Scientist: The target is a DUF4258 domain-containing protein from Burkholderiales: MTFKRLTLSQLERHIRRTARDTELIYLTKHAHARMRERCVLKEEVFDCLRLGRLLTPGEEDMKSGALVCRMHWYAPSTDLVVCVALDDARPGLLVITVIA

The starting binder is a nanobody: QVQLQESGGGLVQPGGSLRLSCAASGFTFYLYVMGWFRQAPGKEREFVAASSDVPNSTNYADSVKGRFTISTDNAKNTVYLQMNSLNSGDTAVYYCAAGRPFGANEKDPSEYNYWGQGTQVTVSS

Where do they meet?

Colleague: The site spans the target's helical Lys29 and His30, strand residues including Tyr26, Asp61, Leu94 and Ile96, and loops carrying Thr28, Lys63, Ser64, Asp87 and Arg90. The nanobody reaches it mainly through its binding loops, CDR1, CDR2 and CDR3. Numbering runs sequentially along each chain, not by an antibody scheme. All structures and binding effects here are computed estimates that only experiments could confirm.

Scientist: What does the first trial, L31I, do?

Colleague: Binder Leu31, in CDR1, rests against target Asp61. With isoleucine, computed binding goes down sharply, so the starting design remains the current lead. The variant has no reliable pose from which to read contacts. Isoleucine is just as large but branches nearer the backbone, a shape that may fit badly here.

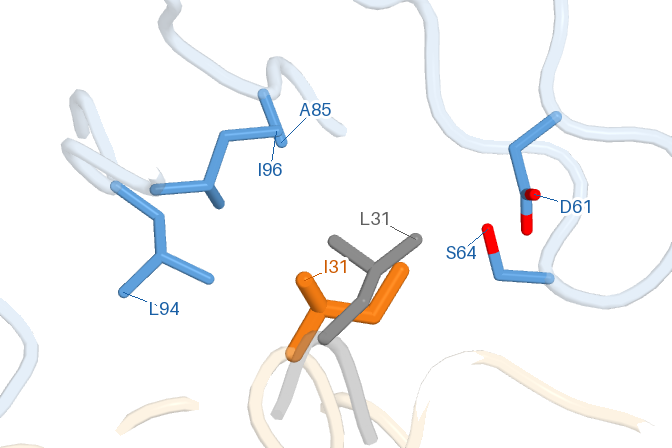
L31I near target Asp61, Leu94 and Ile96, with the old side chain gray, the new one orange and target residues blue. Dashes in these pictures mark polar contacts in a single prediction; the description keeps to bonds found in a majority of the models.

Scientist: What about D53V in CDR2?

Colleague: Binder Asp53 lies against target Thr28 and Lys29. Its backbone hydrogen-bonds to that of Lys29, and its side chain to the backbone of Lys29 and His30. The variant is a much poorer predicted binder and is dropped. Its placement is uncertain, but valine cannot make those side-chain bonds, which probably matters.

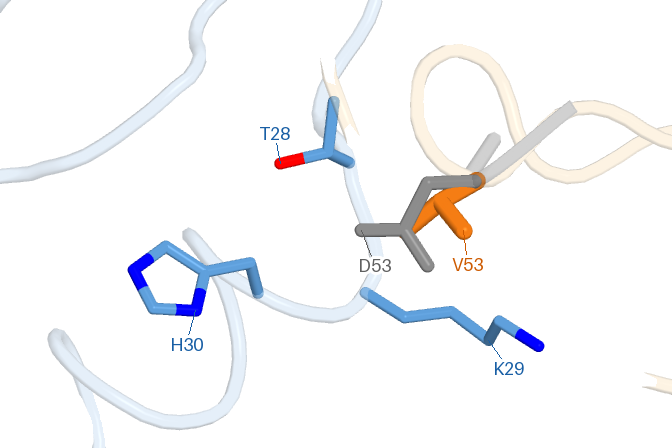
D53V overlaid on the earlier pose, with target Thr28, Lys29 and His30.

Scientist: And E111G in CDR3?

Colleague: Binder Glu111 forms a salt bridge with target Arg90. The mutation is predicted to impair binding severely, so glutamate stays. No dependable complex emerges. Losing the charge pair could be responsible, as could the flexibility glycine adds to the loop.

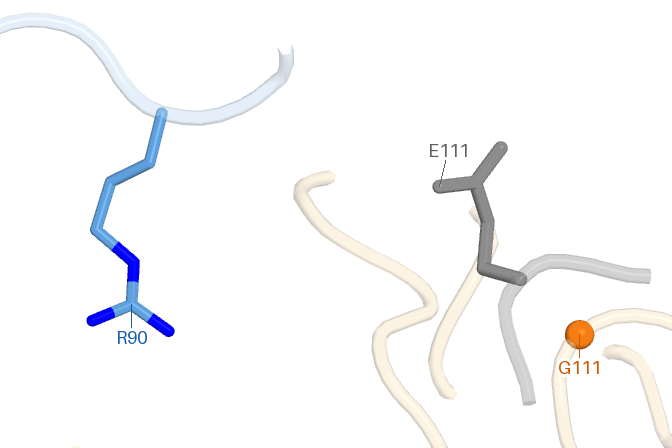
E111G beside target Arg90.

Scientist: How does F102Y fare?

Colleague: Binder Phe102, in CDR3, nestles among target Tyr26, Arg90, Gly92 and Leu94. Tyrosine is predicted to diminish binding greatly and is not kept. With no trustworthy pose, I can only infer that the added hydroxyl lacks room or a hydrogen-bonding partner.

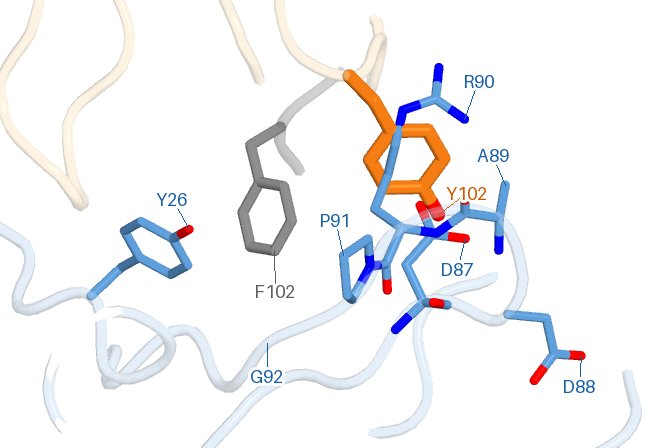
F102Y overlaid on the earlier pose, with target Tyr26, Asp87, Arg90 and Gly92.

Scientist: What happens next door, with P101F?

Colleague: Binder Pro101 touches target Ser64. This variant is a better predicted binder and becomes the current lead. Phe101 lies against target Tyr26 and Leu94, and its backbone hydrogen-bonds to target Arg90, while binder Phe102 gains contact with target Leu86. The ring probably helps by covering nonpolar surface, and removing proline's constraint may also let the loop settle differently.

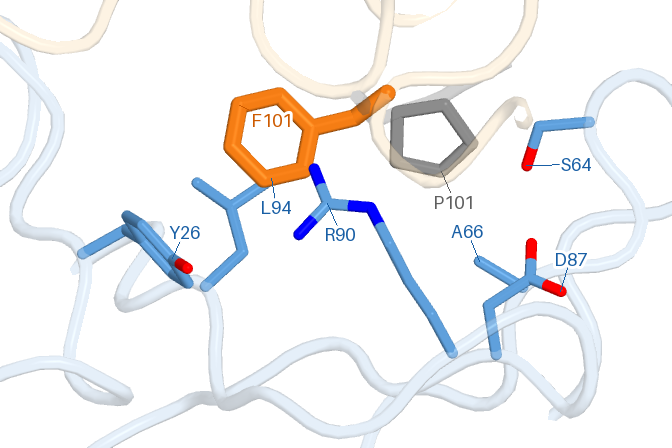
P101F with target Tyr26, Ser64, Arg90 and Leu94.

Scientist: On that background, what does L31K do?

Colleague: Binder Leu31 now touches target Ile96 as well as Asp61. Computed binding goes far down with lysine, so leucine stays. The variant cannot be placed with confidence. A positive charge near Asp61 sounds attractive, but holding it against nonpolar Ile96, away from water, may cost more than any pairing returns.

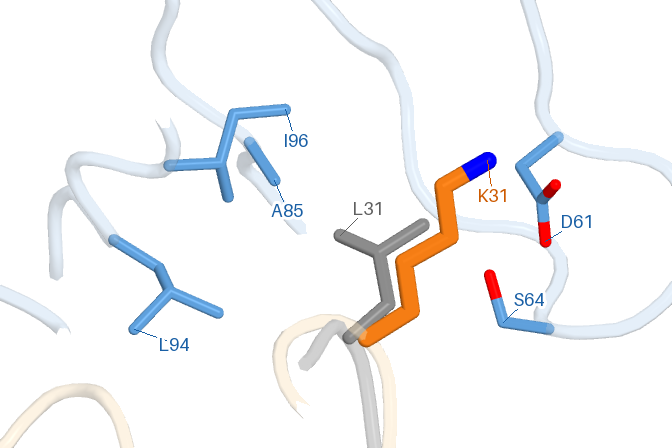
L31K overlaid on the earlier pose, with target Asp61, Leu94 and Ile96.

Scientist: What about G103E?

Colleague: Binder Gly103, in CDR3, only grazes target Arg90. Glutamate makes a far poorer predicted binder, and the current lead stands. There is no reliable structure to explain why. The loop may need glycine's small size or unusual backbone angles, even with an opposite charge on offer nearby.

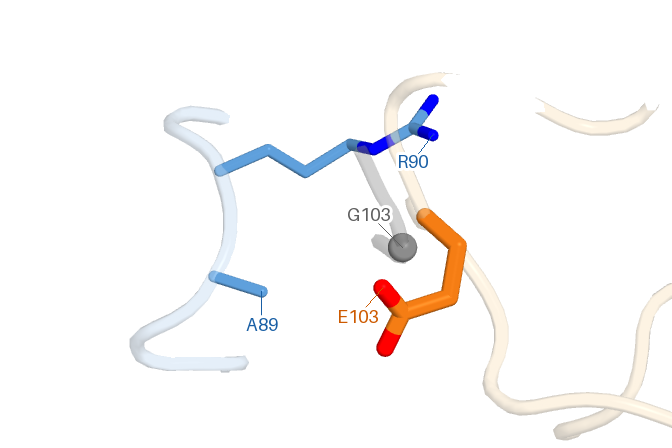
G103E beside target Ala89 and Arg90.

Scientist: How does F102L compare with the current lead?

Colleague: Here binder Phe102 contacts target Leu86, Asp87, Arg90, Gly92 and Leu94. Leucine is predicted to impair binding heavily and is discarded. Its pose is unresolved. Taken with the tyrosine result, this suggests the spot suits a flat ring without a polar tip, and that hydrophobicity alone is insufficient.

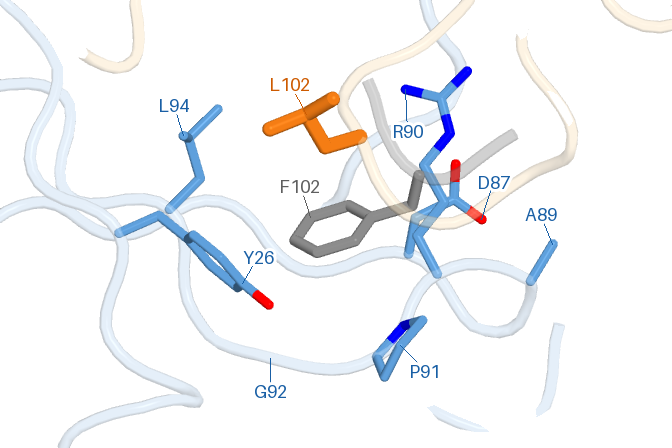
F102L with target Tyr26, Asp87, Arg90, Gly92 and Leu94.

Scientist: And D53L?

Colleague: Binder Asp53 still meets target Thr28 and hydrogen-bonds to the backbone of Lys29 and His30. Computed binding goes down steeply, so aspartate is retained. No clear binding arrangement appears. Leucine and valine differ in shape, yet neither side chain accepts hydrogen bonds, which points to the lost carboxylate as the shared cause.

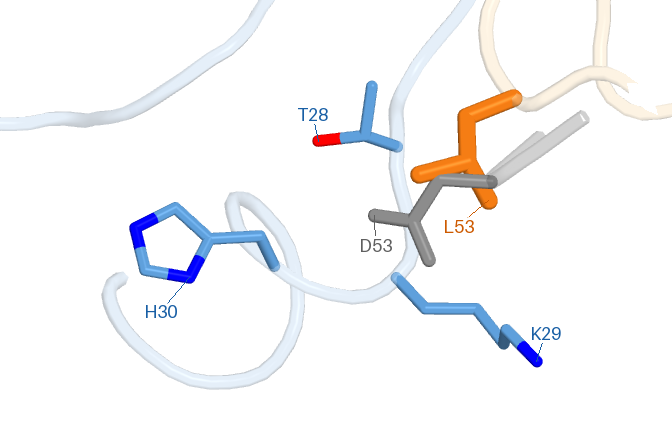
D53L overlaid on the earlier pose, with target Thr28, Lys29 and His30.

Scientist: What does N113K bring?

Colleague: Binder Asn113, in CDR3, has no consistent contact with the target. The mutation is predicted to improve binding, and it joins P101F in the current lead. Lys113 merely brushes target Met62 and Lys63, so the contacts do not explain the gain. An indirect effect on the loop is possible.

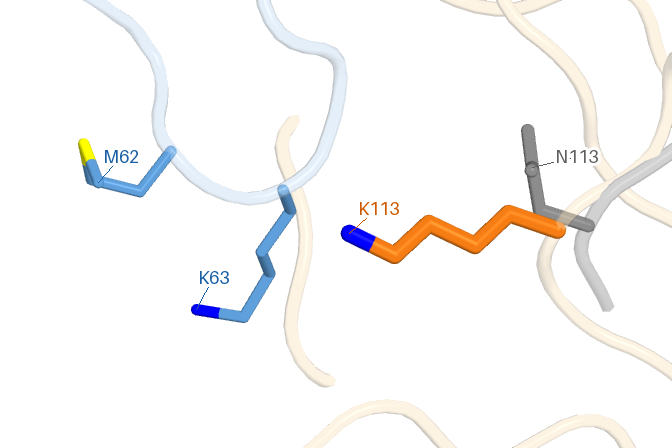
N113K beside target Met62 and Lys63.

Scientist: How about L31M?

Colleague: Binder Leu31 sits against target Asp61 and Ile96. Computed binding is about the same with methionine, and the current lead is unchanged. Met31 keeps those contacts, though binder Phe101 loses its backbone hydrogen bond to target Arg90. Methionine may be tolerated because, like leucine, it is uncharged and does not branch right beside the backbone.

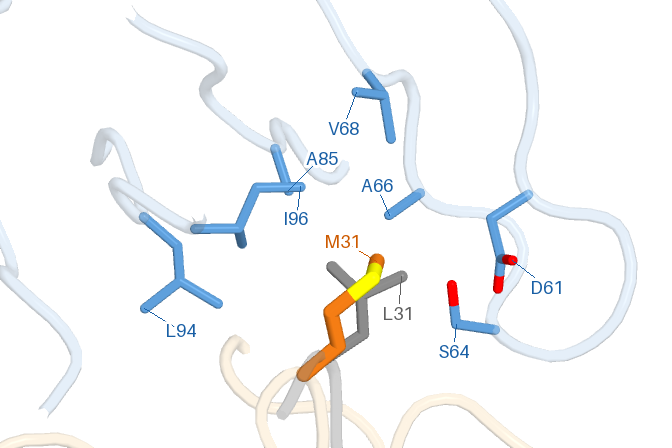
L31M with target Asp61, Ala85, Leu94 and Ile96.

Scientist: What does Y32F do in CDR1?

Colleague: Binder Tyr32 leans on target Lys63 and Ser64 and hydrogen-bonds to the backbone of Ser64. Removing its hydroxyl is predicted to boost binding, so the mutation enters the current lead. Phe32 keeps the packing without the bond, and binder Phe27 now reaches target Lys63. Perhaps the bond did not repay the cost of taking the hydroxyl out of water, or CDR1 fits more snugly without it.

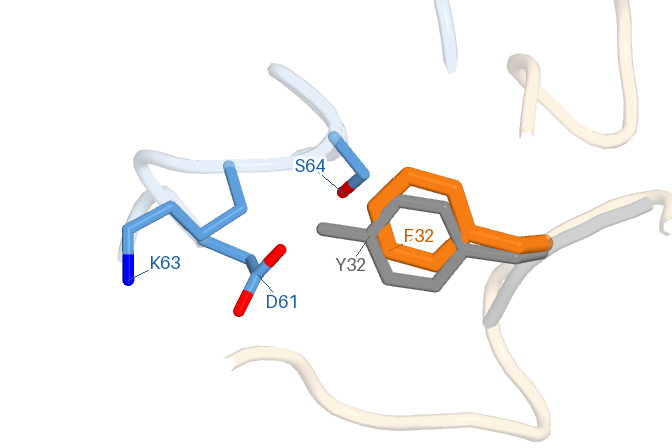
Y32F with target Asp61, Lys63 and Ser64.

Scientist: With Phe32 beside it, how does L31M behave?

Colleague: Binder Leu31 still contacts target Asp61 and Ile96. The variant is a comparable predicted binder, so leucine remains. Methionine again meets the same partners, while binder Pro55 loses contact with target His32. It seems an adequate substitute with either neighbor.

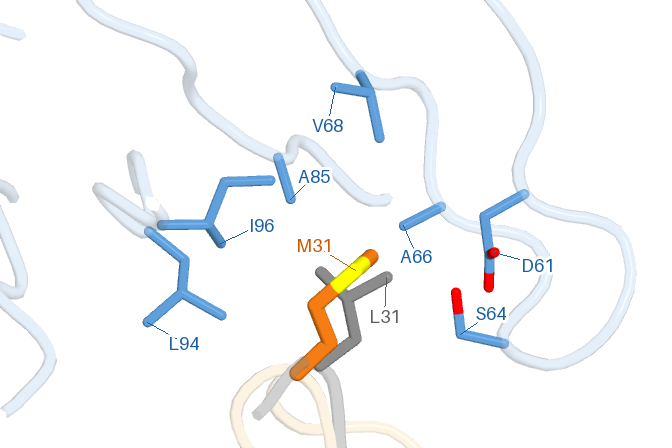
L31M with target Asp61, Ser64, Val68 and Ile96.

Scientist: And K107S?

Colleague: Binder Lys107, in CDR3, makes no lasting contact with the target. Predicted binding hardly moves, and the mutation is not carried forward. Serine does not engage the target either, which probably explains the tolerance. Elsewhere, binder Phe102 trades target Tyr26 and Leu93 for Leu86, and binder Tyr114 loses its hydrogen bond to the backbone of target Lys63.

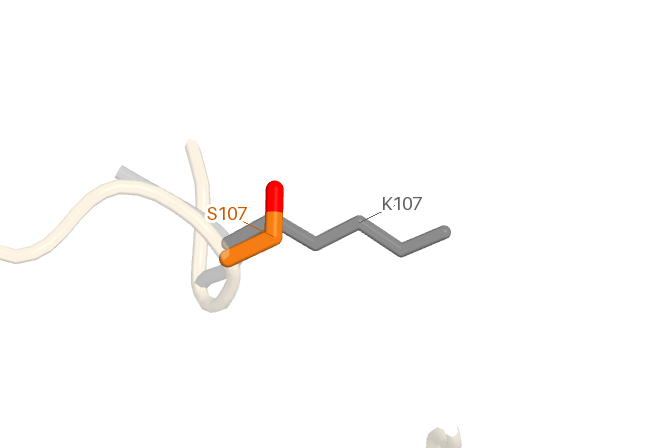
K107S, with no target residue close enough to be drawn.

Scientist: What happens with R100S?

Colleague: Binder Arg100, in CDR3, forms a salt bridge with target Asp87. Computed binding stays roughly level, and the current lead keeps arginine. Ser100 only skims target Ser64 and Asp87. Binder Phe102 picks up target Ala66, Ala85 and Leu86, while giving up Tyr26, Gly92 and its backbone hydrogen bond to Arg90. That repacking may offset the lost bridge, or the bridge may contribute little.

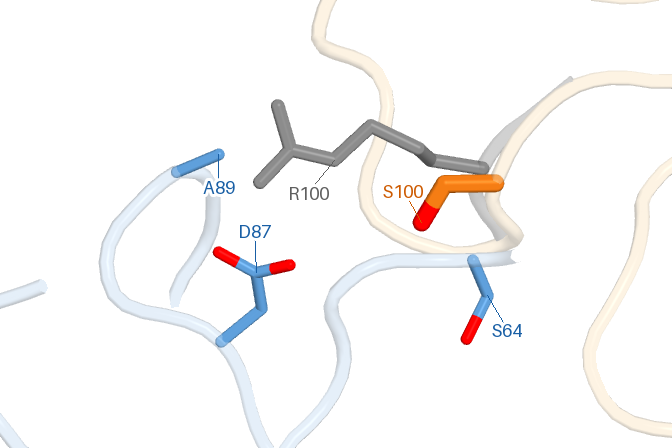
R100S with target Ser64, Asp87 and Ala89.

Scientist: What about Y114F?

Colleague: Binder Tyr114, in CDR3, lies along target Lys63 and hydrogen-bonds to its backbone. The mutation is predicted to leave binding much as it is and is not adopted. Phe114 makes only glancing contact with Lys63, and binder Gly26 loses its backbone hydrogen bond to the same residue. The contacts do not show why these losses cost so little.

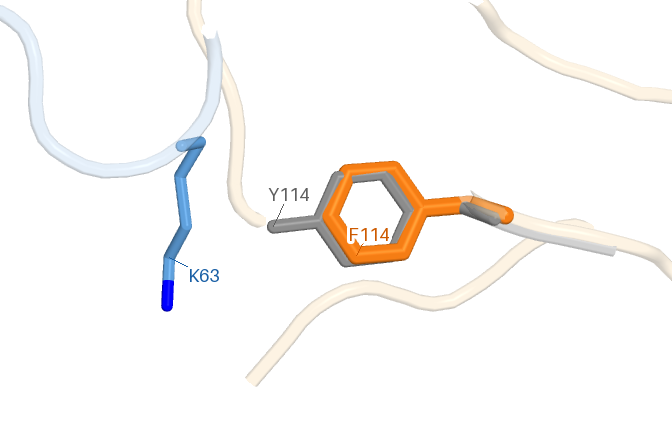
Y114F beside target Lys63.

Scientist: Which design comes out best overall?

Colleague: The one carrying P101F, N113K and Y32F, a far better predicted binder than the start, with a confidently modelled interface: QVQLQESGGGLVQPGGSLRLSCAASGFTFYLFVMGWFRQAPGKEREFVAASSDVPNSTNYADSVKGRFTISTDNAKNTVYLQMNSLNSGDTAVYYCAAGRFFGANEKDPSEYKYWGQGTQVTVSS

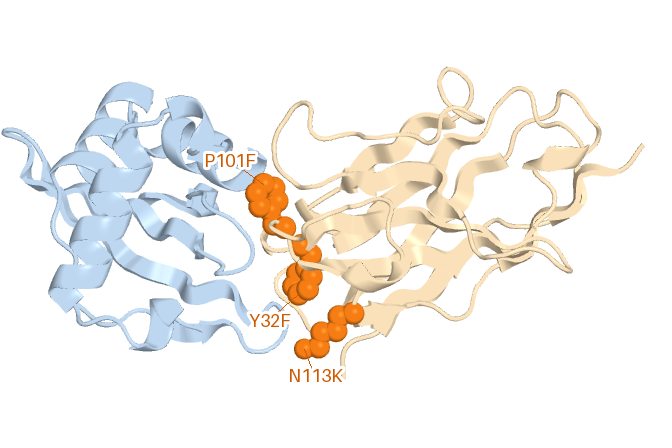
The whole final complex, with the target pale blue, the binder pale orange and the side chains changed by Y32F, P101F and N113K as orange spheres.

Scientist: So what does this target want from a binder?

Colleague: The predictions favor phenylalanines at binder positions 101 and 102, covering target Tyr26 and Leu94 while their backbones hydrogen-bond to target Arg90. They also favor binder Asp53 against the backbone of target Lys29 and His30, and leucine or methionine at binder position 31, against target Asp61 and Ile96.

Around target Lys63, they favor binder Phe32 and Lys113, the latter hydrogen-bonding to the Lys63 backbone in the final model. Binder Val2, Gly26, Phe27 and Tyr114 gather around that same residue.

The predictions tolerate R100S, K107S and Y114F individually, so a visible salt bridge or hydrogen bond is not always needed. They do favor keeping binder Gly103 and Glu111, although the Glu111 bridge is not among the final contacts. The binder changes they argue against are isoleucine or lysine at 31, valine or leucine at 53, tyrosine or leucine at 102, glutamate at 103 and glycine at 111.